A binder for the release factor glutamine methyltransferase of Eubacteriales has to handle two kinds of chemistry at once. The site considered here is rich in glutamate and aspartate, yet among those charges lie a tryptophan, a methionine and a loop leucine, along with backbone groups available for hydrogen bonding. Covering the greasy parts means pushing water away from their polar neighbors, which then need new partners.

The target had this sequence: MSTYRDLLRWGRMELNRAHIPDGDLDAWYLMEYVFEMDRAHYFLRESEEAGSQEEEYRRLISLRCGRIPLQHLTHQAWFMGLEFYVDGRVLVPRQDTEILVEEAVRRLEDGQRLLDMCTGSGCILLSILSQKPCCKGTGVDLSADALEVARLNGRRLNITADFRQSDLFTDIGGRYEMIVSNPPYIPTGVIPTLEEEVRSYDPNLALDGGEDGLSFYRRIVEQASTRLEDGGWLLFEIGHDQGRCVRDMMENAGYGELQVVKDLAGRDRVVLGRRMYRRNRDV

The starting design was a helical minibinder of 88 residues: MSRVLTRRQRAGLRRNLFHFYEAVRENPEAGERVIRYLRFYAERGLFESIRELLRESFSPEELAEFRRRLEERARTEEQREFVRELFR

The two are predicted to dock like this:
């Protein structure tokens, strides 16, 4: 039987040997997770034998050495102050994505209809609705597996939203005051160069944005033009080098009040714009 | 109002708090936005949990730096009071 100290030391060595980024921090996080102890409890107990949960800690460290994302091991991700369930069916919510939620909440008014295209775990939609409970939310994804996670999150958080399977707007009707999306935007050829845990364990459907990374932006911008109400908002998370392209795309499609918003690191993260006026195209 | 978190939930939240600290340390302009995000977390019943985690998980030097960087970017007295109470 190892003491907590011996076990933590072993976990750090294993993750370091496997070249896990921030391995020391991850070894500690998994110790906190498995043994349900904080730093103060650890310092008081570090020379005690770890007991029966030692095998679980060793198992999780080994899985992390194999590059399974930390959040897929713990099945939890904090996002916008809410706890989301996650596993291999969905992309782990990134803290940088909170920028998109903030910009949406700033513009959404009570009673409005919101569409989250490529909803994944539901983290964007459910976070917005938690702040705007009088709004109506629809989350859309091509992956039925992702929607199972999104529906689970809606139930766990006690937030009502409508989750539907569709290839973008193909099976979705109606008009919306706001459309938000964090679509797949990684160029197909770049995916092999990503960190192994992103490349190997996040679903490829959630990553692949086509040859230039812009396929979903083009499709959504084109299709949203008839699905937004006059004065409605379209908001995207983007890769840090895609801001100009997506902004120009929206400008060419007739959106005004265009903005590119930076994340906490000062890199481009969100592009948003307003649908101005519809012309007499349809009745 | 205040949520009671399991230790597993707190561990995950602690990681997010370190990320916010790193963000304002690397980019001082992020300070006001981080205040707004911490308020989102607090409004979900996490105020006491965050206050406790800050005291438990950050060194006194890190706490003082984090607080200072947020206070320097606060735009309203309401934001300054929030930061003061959160780091008290």
């Amino acid at each position: 039987m190892s003491t907590y100290r011996d076990l933590l030391r072993w976990g750090r060595m294993e993750l370091n040997r496997a070249h896990i980024p921030d391995g020391d921090l991850d070894a500690w996080y998994l110790m906190e997770y498995v043994f349900e102890m904080d730093r103060a409890h650890y310092f008081l107990r570090e020379s005690e034998e770890a007991g029966s949960q030692e095998e679980e800690y060793r198992r999780l460290i080994s899985l992390r050495c194999g590059r399974i994302p930390l959040q897929h091991l713990t099945h939890q991700a904090w996002f916008m102050g809410l706890e989301f369930y996650v596993d291999g069916r969905v992309l782990v919510p990134r803290q940088d994505t909170e920028i998109l939620v903030e910009e949406a909440v700033r513009r959404l008014e009570d009673g409005q209809r919101l569409l989250d295209m490529c909803t994944g775990s539901g983290c964007i939609l459910l976070s917005i609705l938690s702040q705007k409970p009088c709004c109506k939310g629809t989350g859309v994804d091509l992956s039925a597996d992702a929607l199972e996670v999104a529906r689970l999150n809606g139930r766990r958080l006690n937030i009502t939203a409508d989750f539907r399977q569709s290839d973008l707007f193909t099976d979705i009707g109606g008009r919306y005051e706001m459309i938000v999306s964090n679509p797949p935007y990684i160029p197909t050829g770049v995916i092999p160069t990503l960190e192994e845990e992103v490349r190997s364990y996040d679903p490829n459907l959630a990553l692949d944005g086509g040859e230039d990374g812009l396929s979903f932006y083009r499709r959504i911008v084109e299709q949203a033009s008839t699905r937004l109400e006059d004065g409605g908002w379209l908001l995207f998370e983007i890769g840090h080098d895609q801001g100009r392209c997506v902004r120009d795309m929206m400008e060419n499609a007739g959106y005004g009040e265009l903005q590119v918003v930076k994340d906490l690191a000062g890199r481009d993260r969100v592009v948003l714009g307003r649908r101005m006026y519809r012309r007499n195209r349809d009745v | 109002m205040s949520r009671v978190l399991t230790r597993r939930q707190r561990a995950g939240l602690r990681r997010n708090l370190f990320h916010f600290y790193e963000a304002v340390r690397e980019n001082p302009e992020a300070g006001e936005r981080v205040i707004r995000y911490l308020r989102f977390y607090a409004e979900r019943g996490l105020f006491e949990s965050i206050r406790e985690l800050l005291r438990e998980s950050f060194s006194p030097e890190e706490l003082a730096e984090f607080r200072r960087r947020l206070e320097e970017r606060a735009r309203t007295e309401e934001q300054r009071e929030f930061v003061r109470e959160l780091f008290r």

Every structure and binding outcome described here was predicted by computation, and none was measured. Each variant carried one edit and was compared with the template, meaning the best design up to that point. At the outset the binder met the target mainly through its first two helices, with further contacts from loops and the third helix.

The H19N edit, in the binder's first helix, was predicted to leave binding essentially unchanged. Histidine had rested against the target's Q95 and formed a hydrogen bond with it. The smaller asparagine kept that bond but gave up the packing, and binder R15 lost touch with target L70. An amide could apparently do the polar work of the ring, but with no advantage gained, the template kept H19.

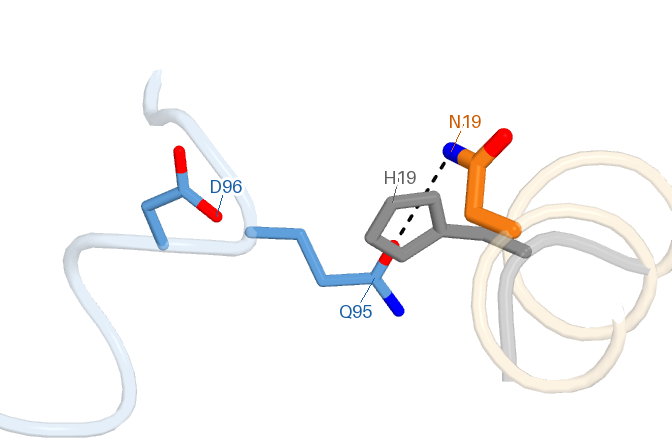
H19N beside target Q95 and D96, with the old side chain in gray, the new one in orange and the target's residues in blue. The close-ups each come from a single predicted structure, whose polar contacts are dashed; only those that persist from model to model count as bonds in the text.

A23L, farther along the same helix, was computed to be strongly unfavorable. Both alanine and leucine touched the target's loop residue L264, but the variant lost hydrogen bonds on either side of the edit: from binder N16 to target W78 and Q95, and from binder N27 to the L264 backbone. The likely explanation was crowding, with the larger side chain holding its neighbors away from their partners. Alanine stayed.

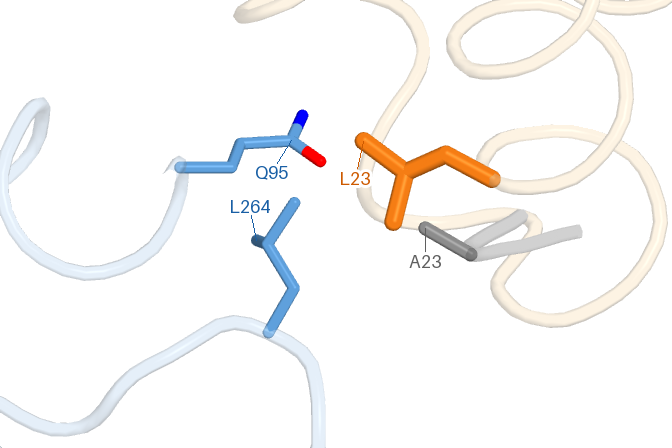
The binder's A23L edit with target Q95 and L264.

In the second helix, R33V was predicted to destabilize the complex severely. Arginine had lain against target I99 and L264 and formed salt bridges with E102 and E103, though it also sat near the positive charge of target R106. The valine variant could not be placed reliably on the target, so there were no new contacts to interpret. Valine's short reach and its poor fit in helices were both possible causes, and the edit was dropped.

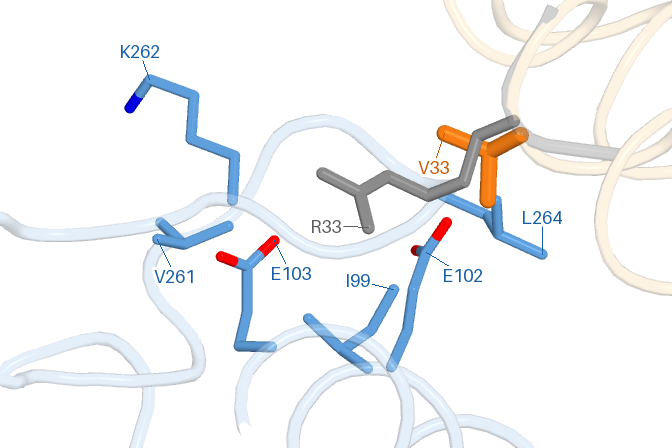
R33V laid onto the template's pose, with target I99, E102, E103, V261, K262 and L264.

A11F put an aromatic ring on the first helix and was predicted to impair binding. Phenylalanine kept alanine's contact with target E32 and also reached Y29. Nearby, however, binder R7, Q9 and R15 lost their packing against target E36, E83 and L70, respectively. Making room for the ring seemed to cost the first helix more than was recovered locally or through added contacts on the second helix, and the template retained A11.

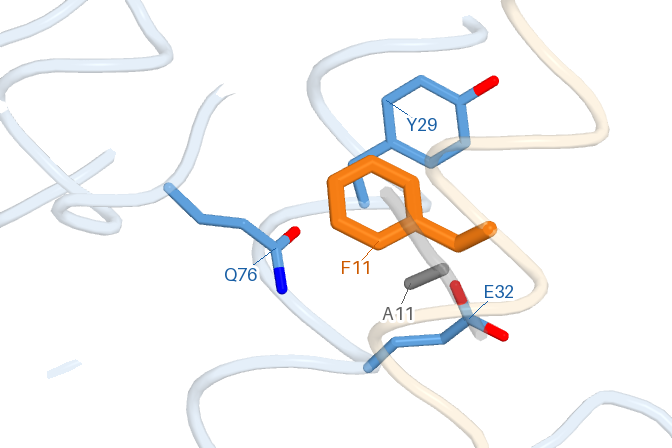
A11F shown with the target's Y29, E32 and Q76.

The variant carrying Q9W, also in the first helix, was computed to be highly unfavorable. Glutamine had lain against the target's strand residues W78 and E83, bonding to W78 through the backbone and to E83 through its side chain. Tryptophan preserved only the packing on W78, while binder L5 and N16 lost their own links to that residue. A bulky ring appeared to be a poor substitute for a slim amide with well-placed hydrogen bonds, so Q9 remained.

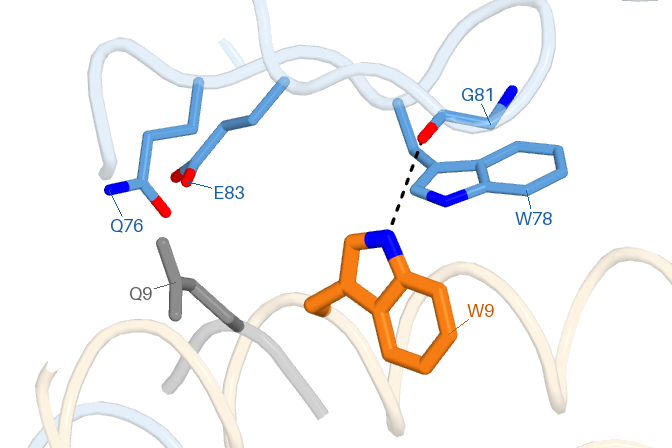
Q9W and the surrounding target residues Q76, W78, G81 and E83.

Y41Q, in the second helix, came out as roughly neutral for predicted binding. Tyrosine had covered target M80 and G81 and hydrogen-bonded to E98, whereas glutamine touched only G81. Binder Q9 and N16 also lost backbone-mediated hydrogen bonds, although N16 gained packing against target W78. The contacts did not explain why these losses were tolerated. The template was left as it was.

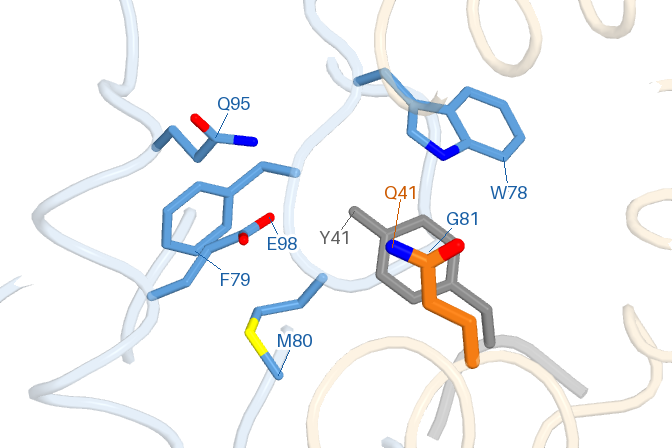
Y41Q with target W78, F79, M80, G81, Q95 and E98.

With R36H, on the same helix, the complex was predicted to be destabilized. Arginine had formed a salt bridge with target E102 despite the nearby like charge of target R106. Histidine still touched E102 and hydrogen-bonded to it, and binder Y37 gained a bond to the backbone of target I99. Because histidine is mostly uncharged at neutral pH, the result suggested that a full positive charge was worth more here than those replacements. R36 was kept.

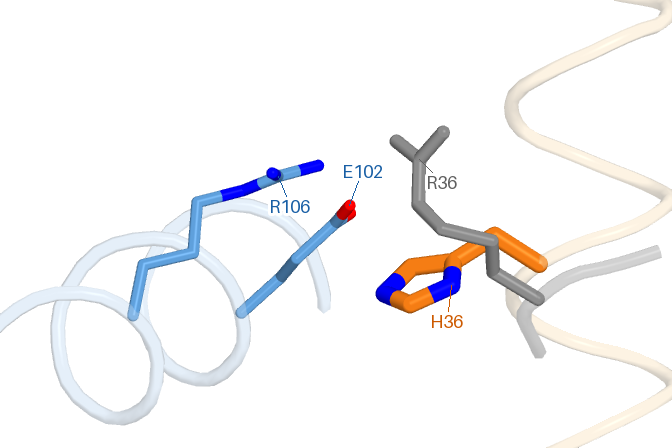
The R36H edit near target E102 and R106.

L46K, in the third helix, was predicted to impair binding greatly. Leucine had sat against target W78 and G81, offering a hydrocarbon surface to the indole ring and the neighboring loop. With lysine, no trustworthy arrangement of the complex emerged. The cost of stripping water from a charged group at this nonpolar contact was a plausible cause, and leucine stayed in the template.

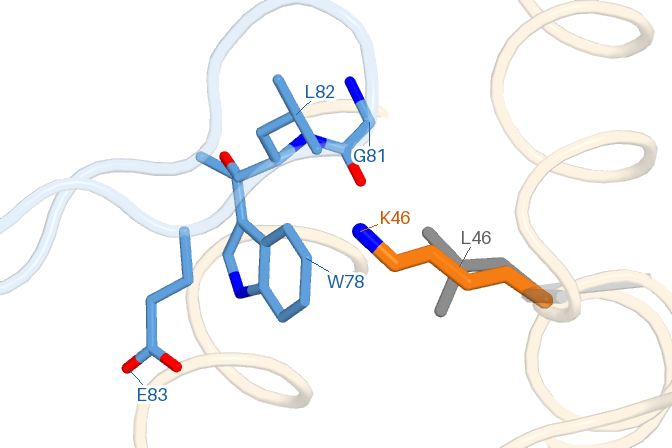
L46K superimposed on the template's pose, with target W78, G81, L82 and E83.

V34K introduced a lysine into the second helix and was computed to be unfavorable. Like valine, it touched target L264, and it also reached Q95 to form a hydrogen bond. At the same time, Q95 lost its bond to the backbone of binder N16 and its packing with binder H19. The lysine may have competed for a partner that was already well served, while bringing charge next to a greasy contact. The edit was not carried forward.

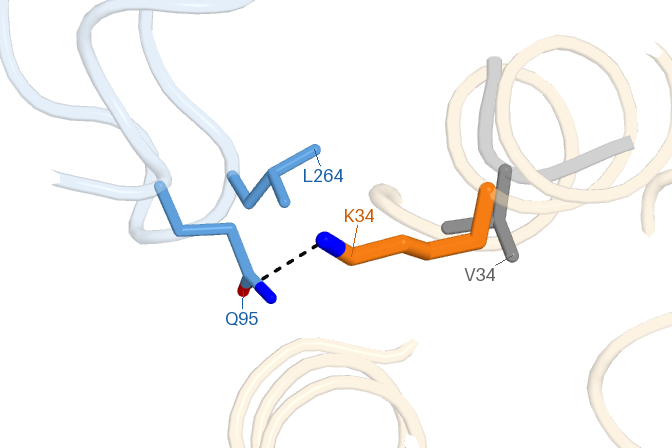
V34K alongside the target's Q95 and L264.

R7D, a charge reversal near the start of the first helix, was predicted to destabilize the complex. Arginine had stretched along target E36 and M37 and hydrogen-bonded to the E36 backbone. Aspartate did neither, and it placed a negative charge near target D38. Binder R8 also lost its bond to the backbone of target Y33. This acidic loop seemed to prefer a long, positive hydrogen-bond donor, and R7 was retained.

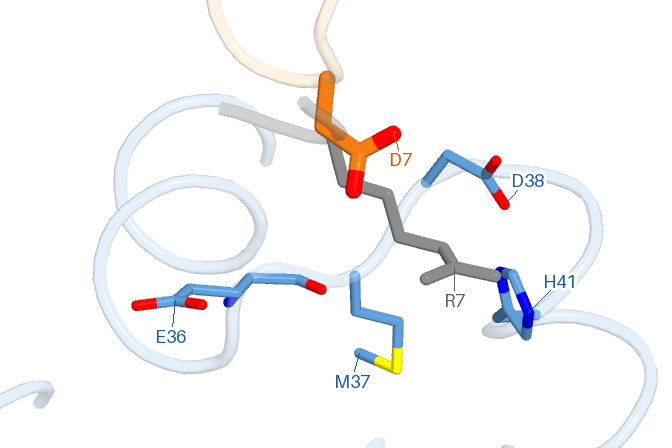
R7D with target E36, M37, D38 and H41.

R33K, in the second helix, was predicted to improve binding. Lysine gave up arginine's salt bridges with target E102 and E103 and its contact with I99. It stayed against L264, formed a hydrogen bond to the backbone of target K262, and was no longer close to target R106. The new bond and the relief from repulsion may together have outweighed the losses. This also implied that missing salt bridges alone could not account for the valine result. The K33 variant became the template.

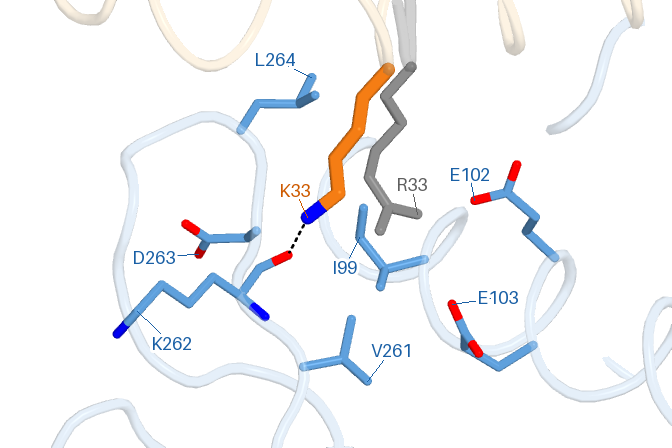
R33K among target I99, E102, E103, V261, K262, D263 and L264.

One helical turn away, Y37R made little difference to the computed stability of the complex. Tyrosine had contacted target I99, E102 and L264, with a hydrogen bond to E102. Arginine instead lay against M80 and E98 and formed salt bridges with E98 and E102, while some packing elsewhere was lost, including at target Q95. Charge pairing appeared to make up for the missing ring without surpassing it, so Y37 stayed.

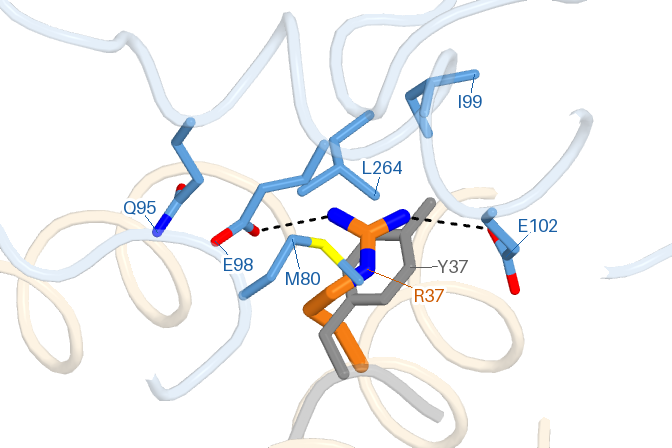
Y37R with the target's M80, Q95, E98, I99, E102 and L264.

R44L, at the end of the second helix, was computed to be unfavorable. Leucine preserved the packing against target G81 and L82 but could not replace arginine's hydrogen bonds to S130 and the M80 backbone. Binder Q9 also lost its backbone bond to target W78. Arginine probably suited this spot because it combined a hydrocarbon stem with a polar tip, and it remained in the template.

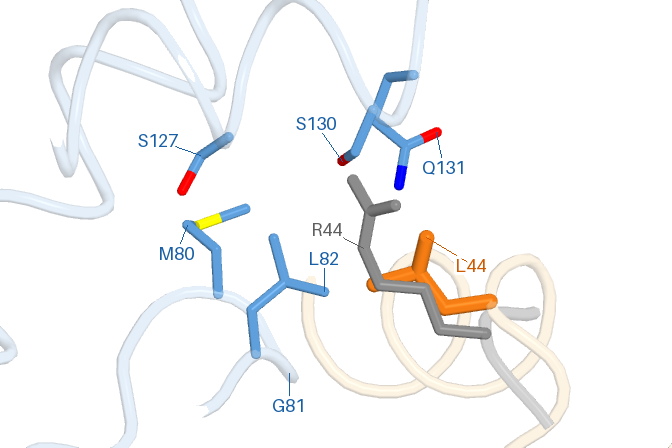
R44L beside target M80, G81, L82, S127, S130 and Q131.

The adjacent edit E43N was predicted to stabilize the complex. Neither glutamate nor asparagine made a consistent contact with the target. The only shifts were distant ones, as binder R15 gained packing against target Y29 and binder Q9 lost its packing against W78, and these offered no clear explanation. Removing a negative charge may have made the binder more compatible with an acidic site. N43 joined K33 in the template.

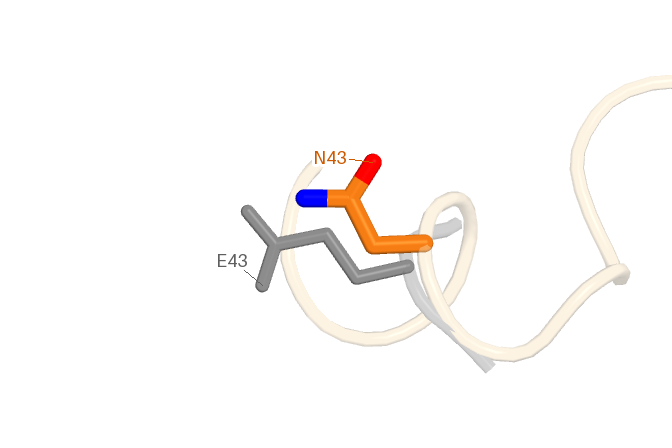
The binder's E43N edit, with no target residue close enough to be drawn.

N27L, in the loop between the first two helices, was predicted to impair binding sharply. Asparagine had touched target A265 and hydrogen-bonded to the backbone of L264. Leucine kept the A265 contact, but its side chain had no way to make the bond. Binder F18 gained a contact with target L25, while binder N16 lost its packing on Q95. The amide seemed important for securing the target's loop, and N27 was kept.

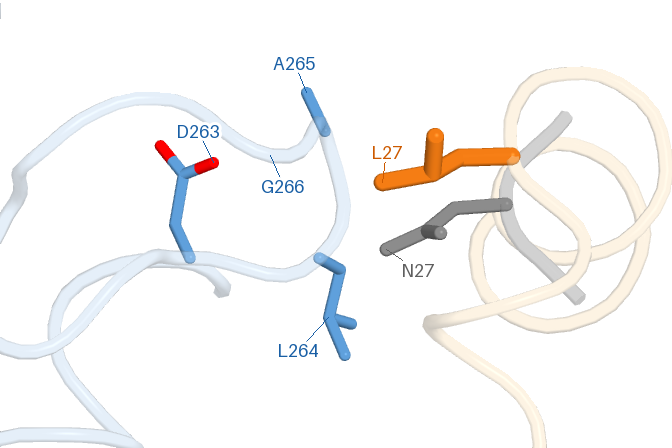
N27L next to target D263, L264, A265 and G266.

F40L, in the second helix, was computed to be favorable. Leucine touched target M80 and Q131, just as phenylalanine had. Elsewhere, binder Q9 regained its packing against target W78, and binder R36 was no longer close to the like charge of target R106. The unchanged local partners left the cause uncertain, though the smaller side chain may have let the helix settle more comfortably. L40 was carried forward.

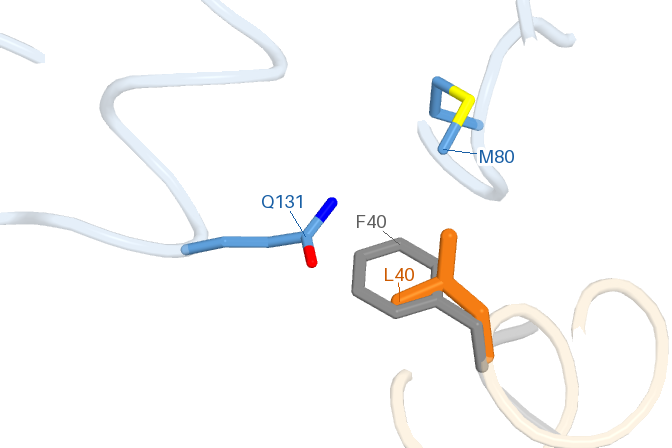
F40L with target M80 and Q131.

The best design of the series was R33K/F40L/E43N, which was predicted to improve binding by a large margin over the start and had a confidently modelled interface.

Its sequence was: MSRVLTRRQRAGLRRNLFHFYEAVRENPEAGEKVIRYLRLYANRGLFESIRELLRESFSPEELAEFRRRLEERARTEEQREFVRELFR

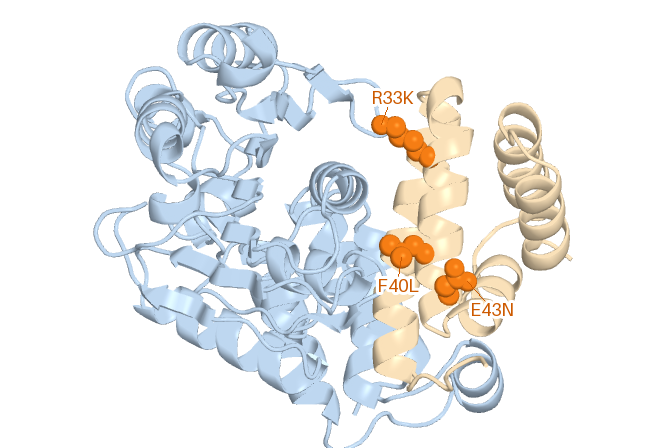
The whole final complex, with the target in pale blue, the binder in pale orange and the side chains that differ from the start as orange spheres.

Taken together, the predictions favored a binder that covered the target's W78 and L264 with closely fitting side chains and supported that packing with hydrogen bonds. Around W78, binder L5, L13 and L46 supplied the nonpolar surface, while Q9 and N16 made the polar links. Around L264, the packing came from binder F20, A23, A30, V34 and Y37, with N27 and K33 bonding to the target's backbone. Position 33 did best with lysine, and position 40, against target M80 and Q131, did better with leucine than with phenylalanine.

On the polar parts of the site, the predictions favored arginine at binder positions 7, 36 and 44, where it could reach a carboxylate, a hydroxyl or the backbone, and neutral asparagine over glutamate at 43. Positions 19, 37 and 41 each tolerated the polar alternative tried. The changes to avoid were added bulk at 9, 11 and 23, lysine at the nonpolar positions 34 and 46, valine at 33, histidine at 36, an acid at 7, and leucine in place of the hydrogen-bond donors at 27 and 44.